# Nanobody design against an ANTAR domain-containing protein

The target is an ANTAR domain-containing protein from Arthrobacter sp. ISL-28, and the sequence used may represent just one of its domains. The site under study is largely helical, mixing nonpolar and charged side chains with a few loop residues. The binder is a nanobody of 120 residues. All structures and effects described here are predictions, and no binding was measured.

Target sequence: MELFAAQAAIFISNAQARESAQQLSGTLREALSNREVIAAGRGVLMERHGIDEETAMQQLMTESRRARKPLREVSAAIVDSALRTGG

Starting nanobody: DVQLVESGGGLVQPGGSLRLSCAASGDIGKILEMGWYRQAPGKQRELVATILNKDIIIYADSVKGRFTISRDNAKNTVYLQMNSLRPEDTAVYYCNADVARSRSSIEEYWGQGTLVTVSS

Each chain is numbered sequentially, without an antibody numbering scheme. Every swap is made in the binder, and each trial is compared with the reference, the best design up to that point. The first reference is the starting nanobody, which the model cannot place on the target with confidence.

## The binder's CDR3 and CDR1 loops

Trial 1, S102→R in CDR3, is disfavored by the calculation. A small polar side chain becomes long and cationic, but neither version has a reliable pose, so contacts cannot explain the result.

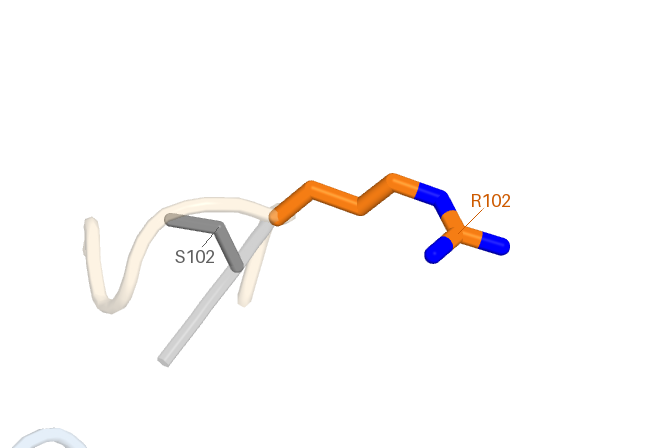
The S102→R swap, with the old side chain in gray and the new in orange; target residues, blue in these close-ups, are too distant to appear here. Throughout, dashed lines are the polar contacts of just the one model drawn; the text counts only contacts that most of the models share.

Trial 2 combines K30→Q in CDR1 with A100→L and R103→K in CDR3, and is predicted to be deleterious. The swaps remove a charge, add nonpolar bulk and exchange one cation for another. Placement remains uncertain, and the starting sequence stays the reference.

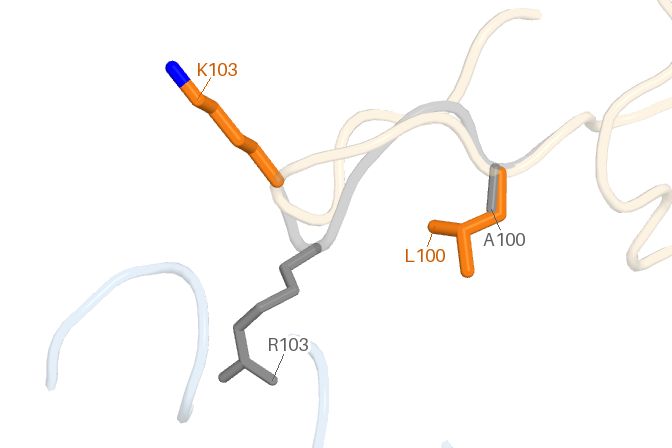
The R103→K and A100→L swaps, with no target residue near enough to draw.

## CDR2, CDR1 and the surface around target H49

With L52→F in CDR2, trial 3 makes the nanobody far more likely to bind, by the model. Where the leucine version had no dependable placement, F52 now rests against target L45, H49, Q59, E63 and I78. The broad aromatic ring probably covers the nonpolar L45 and I78, and the hydrocarbon portions of their polar neighbors, better than leucine can. This design becomes the reference.

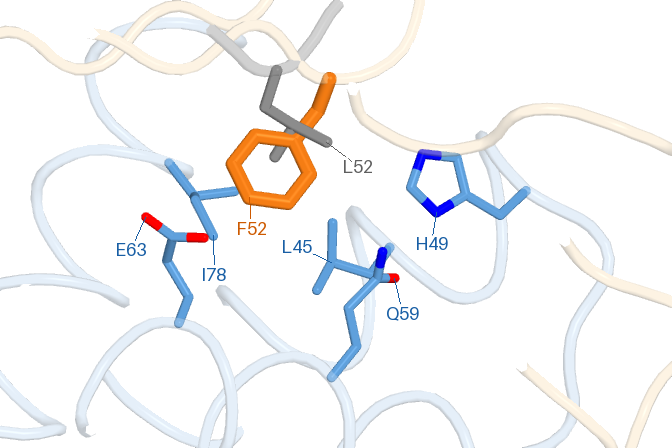
The L52→F swap among target L45, H49, Q59, E63 and I78.

Trial 4 introduces K30→D, N53→D and K54→R, and the modelled interface improves greatly. Binder K30 had hydrogen bonded to the backbone of target H49; D30 both lies against that histidine and hydrogen bonds to it. N53 only grazed target R48 and H49, whereas D53 forms a salt bridge with R48, hydrogen bonds to H49 and contacts L45. K54 had no stable partner, but R54 lies along target R48, despite their like charges, and hydrogen bonds to the backbone of G87.

Nearby, binder L32 trades its contacts with target I51 and the H49 backbone for one with Q59, and binder Y37 loses a hydrogen bond to E63. Binder L47 gains target R66, and binder D55 a hydrogen bond to S81. Acidic groups plausibly suit the R48 and H49 patch, although this trial cannot apportion the credit. All three swaps join F52 in the new reference.

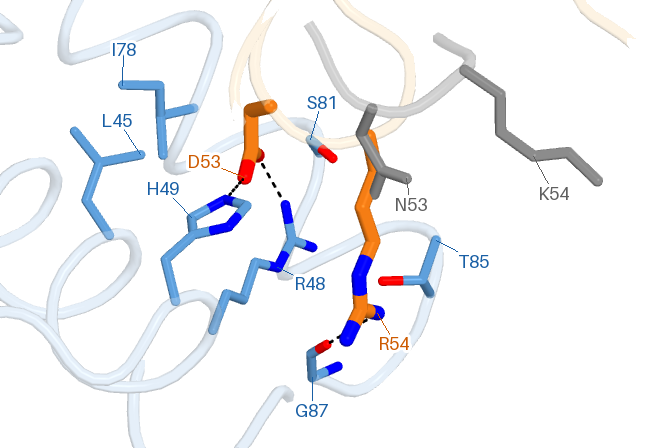
The N53→D and K54→R swaps near target L45, R48, H49 and G87.

In trial 5, I56→S in CDR2 is strongly disfavored. Binder I56 covers target A77 and I78, and with serine the model can no longer settle on a pose. A small hydroxyl-bearing side chain is presumably a poor replacement on this nonpolar patch.

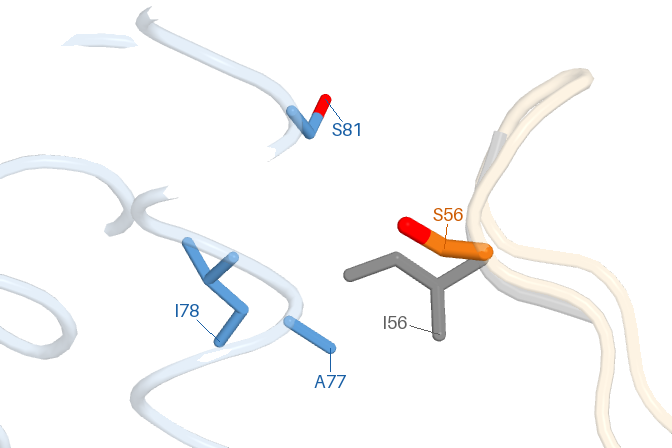
The I56→S variant laid onto the reference pose, beside target A77, I78 and S81.

Trial 6 reverses one earlier swap, D30→K, and the modelled interface deteriorates sharply. Lysine still touches target H49 but lacks the hydrogen bond made by aspartate, and its positive charge may be unwelcome near target R48. This single reversal shows that D30 matters to the prediction for the reference.

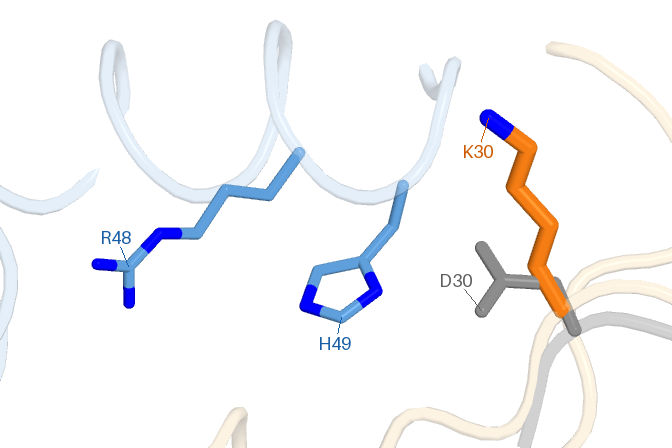
The D30→K swap next to target R48 and H49.

The three CDR1 swaps of trial 7, D30→S, L32→F and E33→A, are together predicted to be deleterious. S30 loses the hydrogen bond to target H49 and hardly reaches it. A33 gives up a salt bridge with target R66, while also removing a like-charge approach to E63. F32 adds target L45 and E63 to the H49 and Q59 contacts of leucine, but binder F52 loses L45 and Q59 and picks up V74, and binder R54 gains a hydrogen bond to T85. The two rings may compete for one surface, though the lost polar contacts could equally account for the decline.

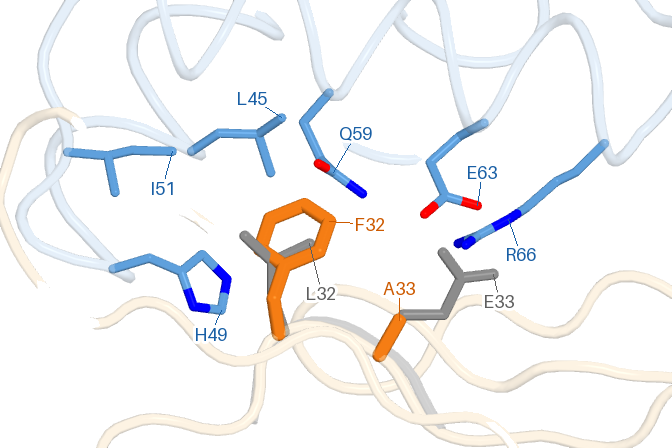
The L32→F and E33→A swaps facing target L45, H49, Q59, E63 and R66.

Trial 8 reverses a charge with R54→D, leaving the binder much less likely to bind, by the model. An acid might seem a natural partner for target R48, yet no reliable pose remains. Arginine's contact along R48 and its reach to the G87 backbone may matter more than charge matching. The swap also places three aspartates in a row on CDR2, which could disturb the loop.

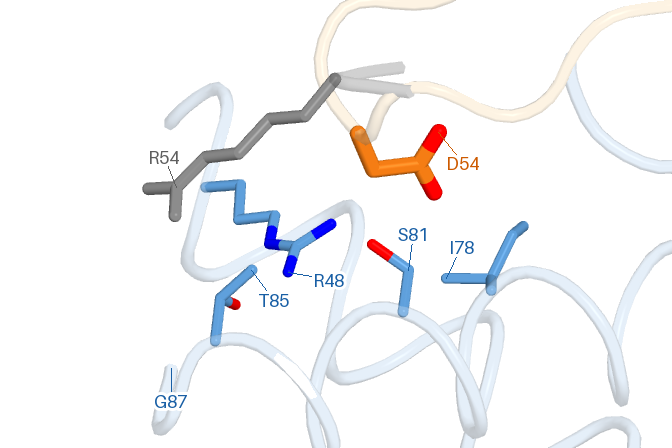
The R54→D variant laid onto the reference pose, near target R48, T85 and G87.

## Contacts around target Q59 and R66

Trial 9, D98→S in CDR3, is predicted to be neutral. Aspartate hydrogen bonds to target Q59 and forms a salt bridge with R66, while serine only brushes R66. Binder E33 and E108 also pair with that arginine in the reference, which may make D98 dispensable. The reference keeps D98.

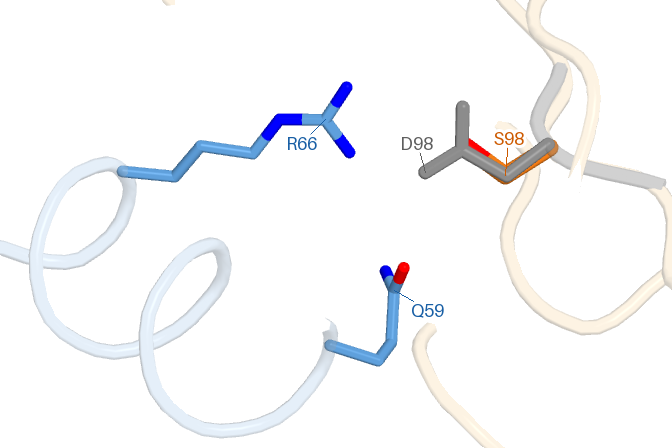
The D98→S swap beside target Q59 and R66.

For trial 10, which makes L32→G, R54→K and D55→G, the calculation is strongly unfavorable. G32 loses target Q59 and retains only a trace of contact with H49. K54 scarcely meets target R48 and lacks the bond to G87. G55 forfeits a hydrogen bond to target S81 and a salt bridge with R84. The nanobody shifts, so that binder D30 leaves H49 and framework residues Y37 and Q44 settle against target R66 and R68, respectively. Lost side chains and added flexibility could both contribute, and no one swap can be blamed.

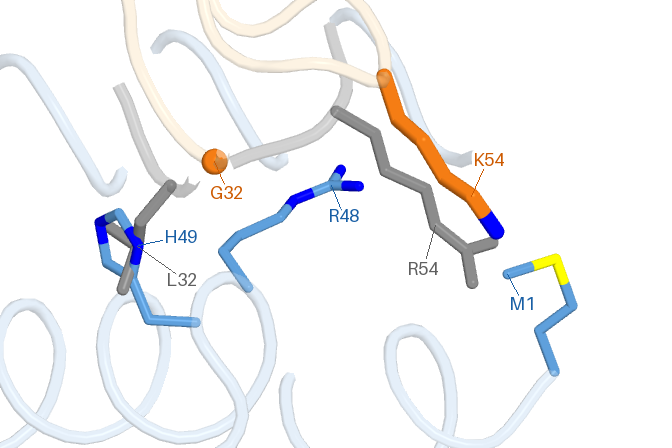
The R54→K and L32→G swaps, with target M1, R48 and H49.

Trial 11 brings together L32→Y, E33→N and I56→V, and the modelled interface deteriorates markedly. Y32 adds target L45 to its contacts, and binder F52 again exchanges L45 and Q59 for V74. N33 hydrogen bonds to target E63 in place of the salt bridge with R66, and V56 still reaches A77 and I78. The parallel with trial 7 suggests that an aromatic residue at 32 crowds F52, but both trials also remove the charge at 33, so the causes remain entangled.

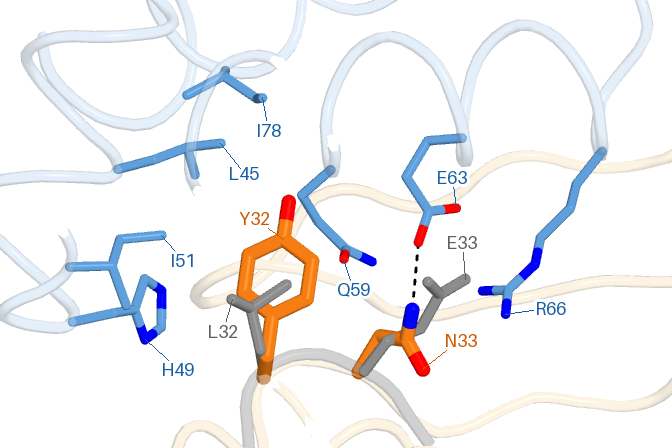
The L32→Y and E33→N swaps near target L45, H49, Q59, E63 and R66.

Shortening a CDR3 side chain by I106→V in trial 12 leaves the prediction essentially unchanged. Isoleucine contacts target T55 and Q59, and valine only Q59, while binder F52 and D98 lose their own contacts with Q59. These interactions appear to contribute little, and the reference is retained.

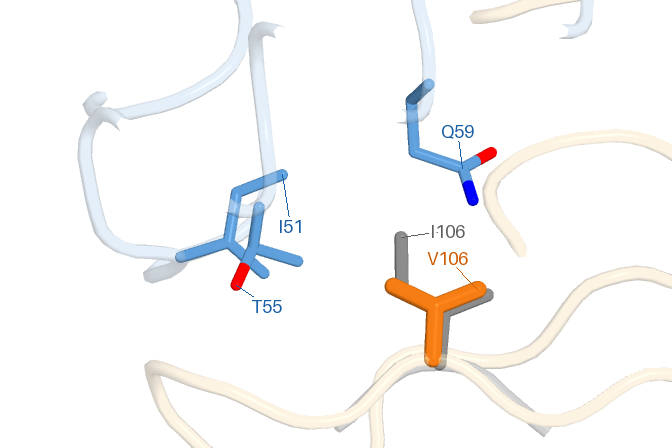
The I106→V swap near target I51, T55 and Q59.

## CDR2 and the CDR3 contact near target D52

Trial 13, I56→K, is predicted to be highly deleterious. Lysine abandons target A77 and I78 without finding a lasting partner, and the nanobody adopts a different pose. Together with the serine result, this suggests that the patch needs a nonpolar side chain, and that a long charged one cannot substitute.

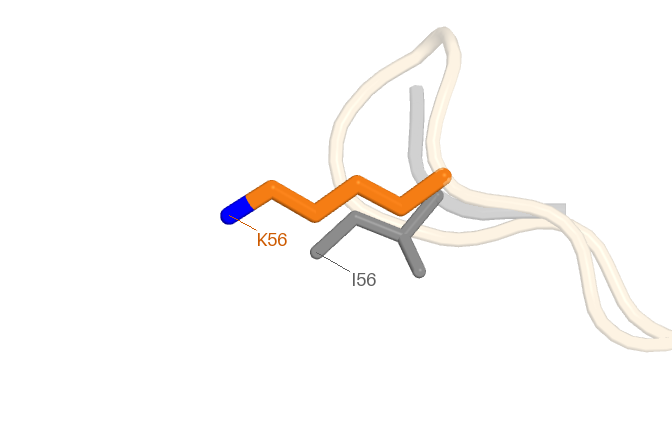
The I56→K swap, with no target residue close enough to be shown.

When trial 14 applies D53→E, A100→V and R103→Y, the calculation heavily disfavors the result. In the reference, binder D53 engages target L45, R48 and H49, and A100 lies at the edge of H49 and I51. Binder R103 makes hydrogen bonds involving backbone atoms with target D52 and T55. The variant has no trustworthy pose. Glutamate may be too long, or the bulkier CDR3 residues may fit poorly; the trial cannot separate these possibilities.

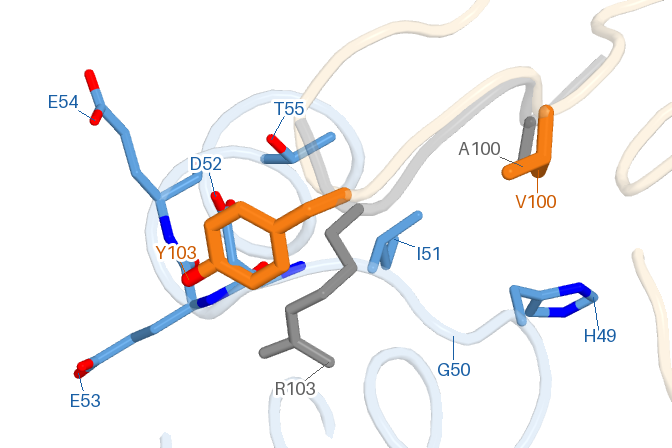
The R103→Y and A100→V variant laid onto the reference pose, along target H49 to T55.

With D53→G alone, in trial 15, binding becomes far less likely by the model. Glycine can supply neither the salt bridge with target R48 nor the side-chain hydrogen bond to H49, and placement becomes uncertain. Given the weak contacts of asparagine earlier, a short acid seems well matched to this position, although glycine may also loosen the loop.

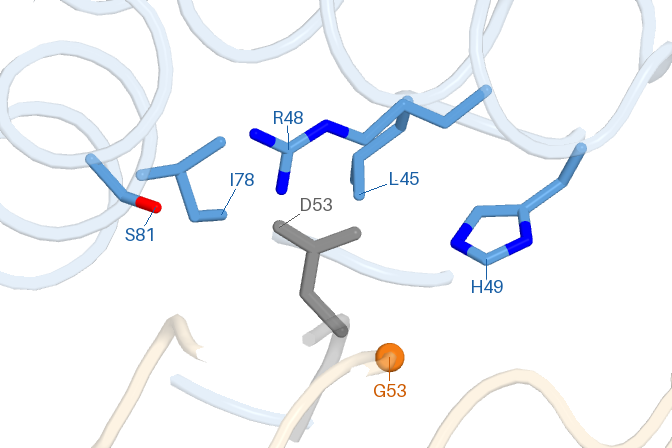
The D53→G swap near target L45, R48 and H49.

Trial 16 removes another CDR2 side chain, I58→G, and the modelled interface deteriorates severely. Isoleucine lies against target E63 and A67. Glycine, in a different pose, makes only glancing contact with P70 and E73. The nonpolar bulk of I58 probably helps hold the loop in register.

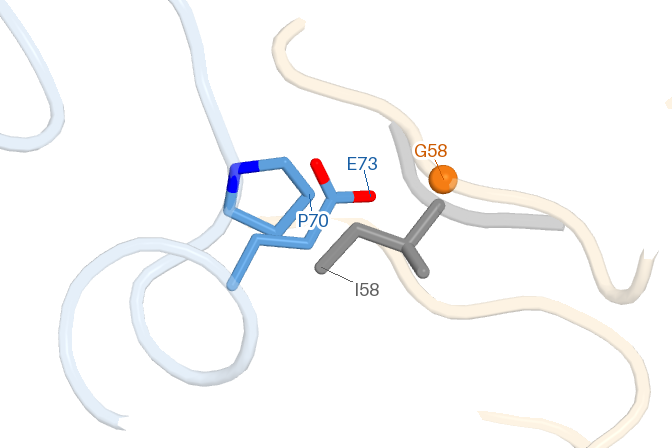
The I58→G swap with target P70 and E73.

Trial 17 pairs F52→Y with S104→I and S105→T, a combination strongly disfavored by the calculation. No convincing pose survives. Tyrosine adds a hydroxyl to the ring that sat among target L45, Q59, E63 and I78, while the two CDR3 serines had only skimmed target T55 and, for S104, D52. Burying the hydroxyl could be costly, but so could enlarging the serines.

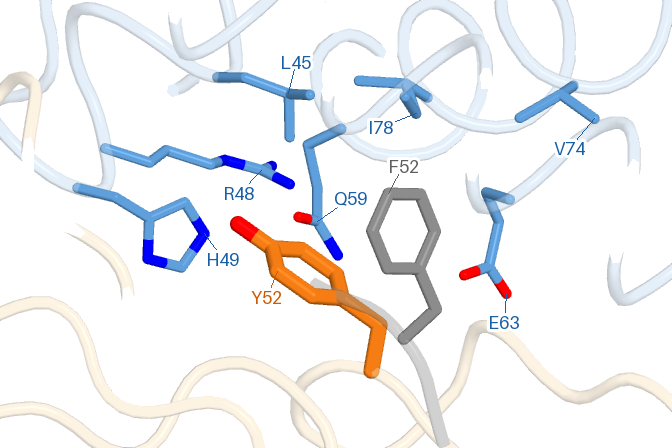
The F52→Y variant laid onto the reference pose, among target L45, H49, Q59, E63 and I78.

Trial 18 makes S104→I by itself, and the predicted effect is severely deleterious. The model again fails to place the nanobody reliably, which the slight contacts of serine with target D52 and T55 do not explain. A branched nonpolar side chain might crowd this polar edge or alter the shape of CDR3. Since this swap suffices for a large loss, trial 17 gives no separate verdict on Y52 or T105.

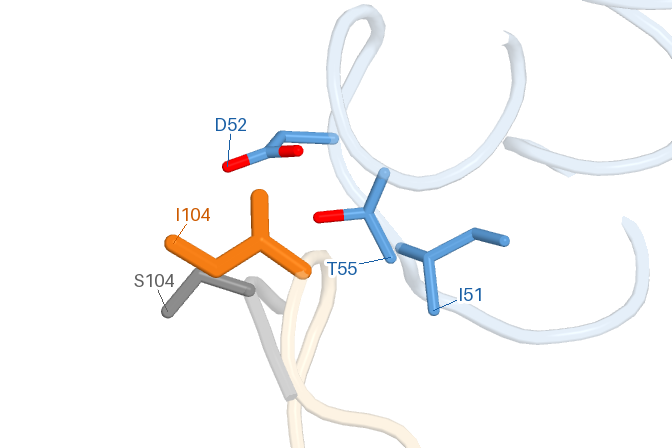
The S104→I variant laid onto the reference pose, near target I51, D52 and T55.

## The interface as a whole

The best design is the reference established in trial 4, carrying K30→D, L52→F, N53→D and K54→R. It is far more likely to bind than the starting nanobody, by the model, and its interface is predicted with confidence.

Final nanobody: DVQLVESGGGLVQPGGSLRLSCAASGDIGDILEMGWYRQAPGKQRELVATIFDRDIIIYADSVKGRFTISRDNAKNTVYLQMNSLRPEDTAVYYCNADVARSRSSIEEYWGQGTLVTVSS

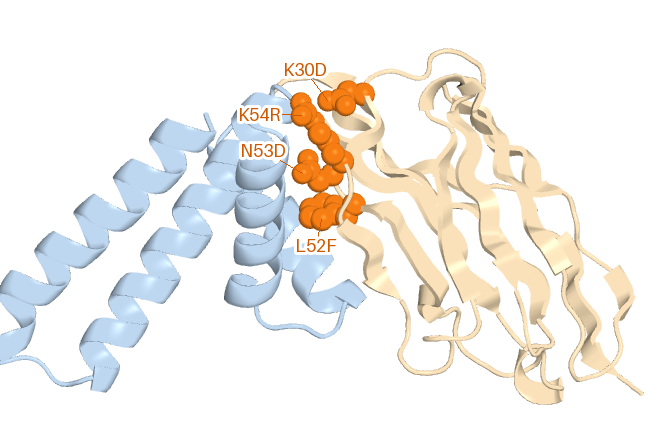
The final complex, with the target in pale blue, the binder in pale orange and side chains that differ from the start as orange spheres.

The predictions favor an interface carried mainly by CDR2. Its nonpolar part consists of phenylalanine at binder position 52 against target L45 and I78, with isoleucines at 56 and 58 covering target A77 and I78, and E63 and A67, respectively. Around target R48 and H49, they favor aspartates at binder positions 30 and 53, and an arginine at 54 that reaches the G87 backbone. Binder L32, E33 and D55 are reasonable to retain, although they were changed only in combinations. Serine at 98 and valine at 106 are each tolerated.

The calculation argues against lysine at binder position 30, an acid at 54, polar or charged residues at 56, glycine at 53 or 58, and isoleucine at 104. More tentatively, it disfavors an aromatic residue at 32, where a second ring may compete with F52 for the same part of the target.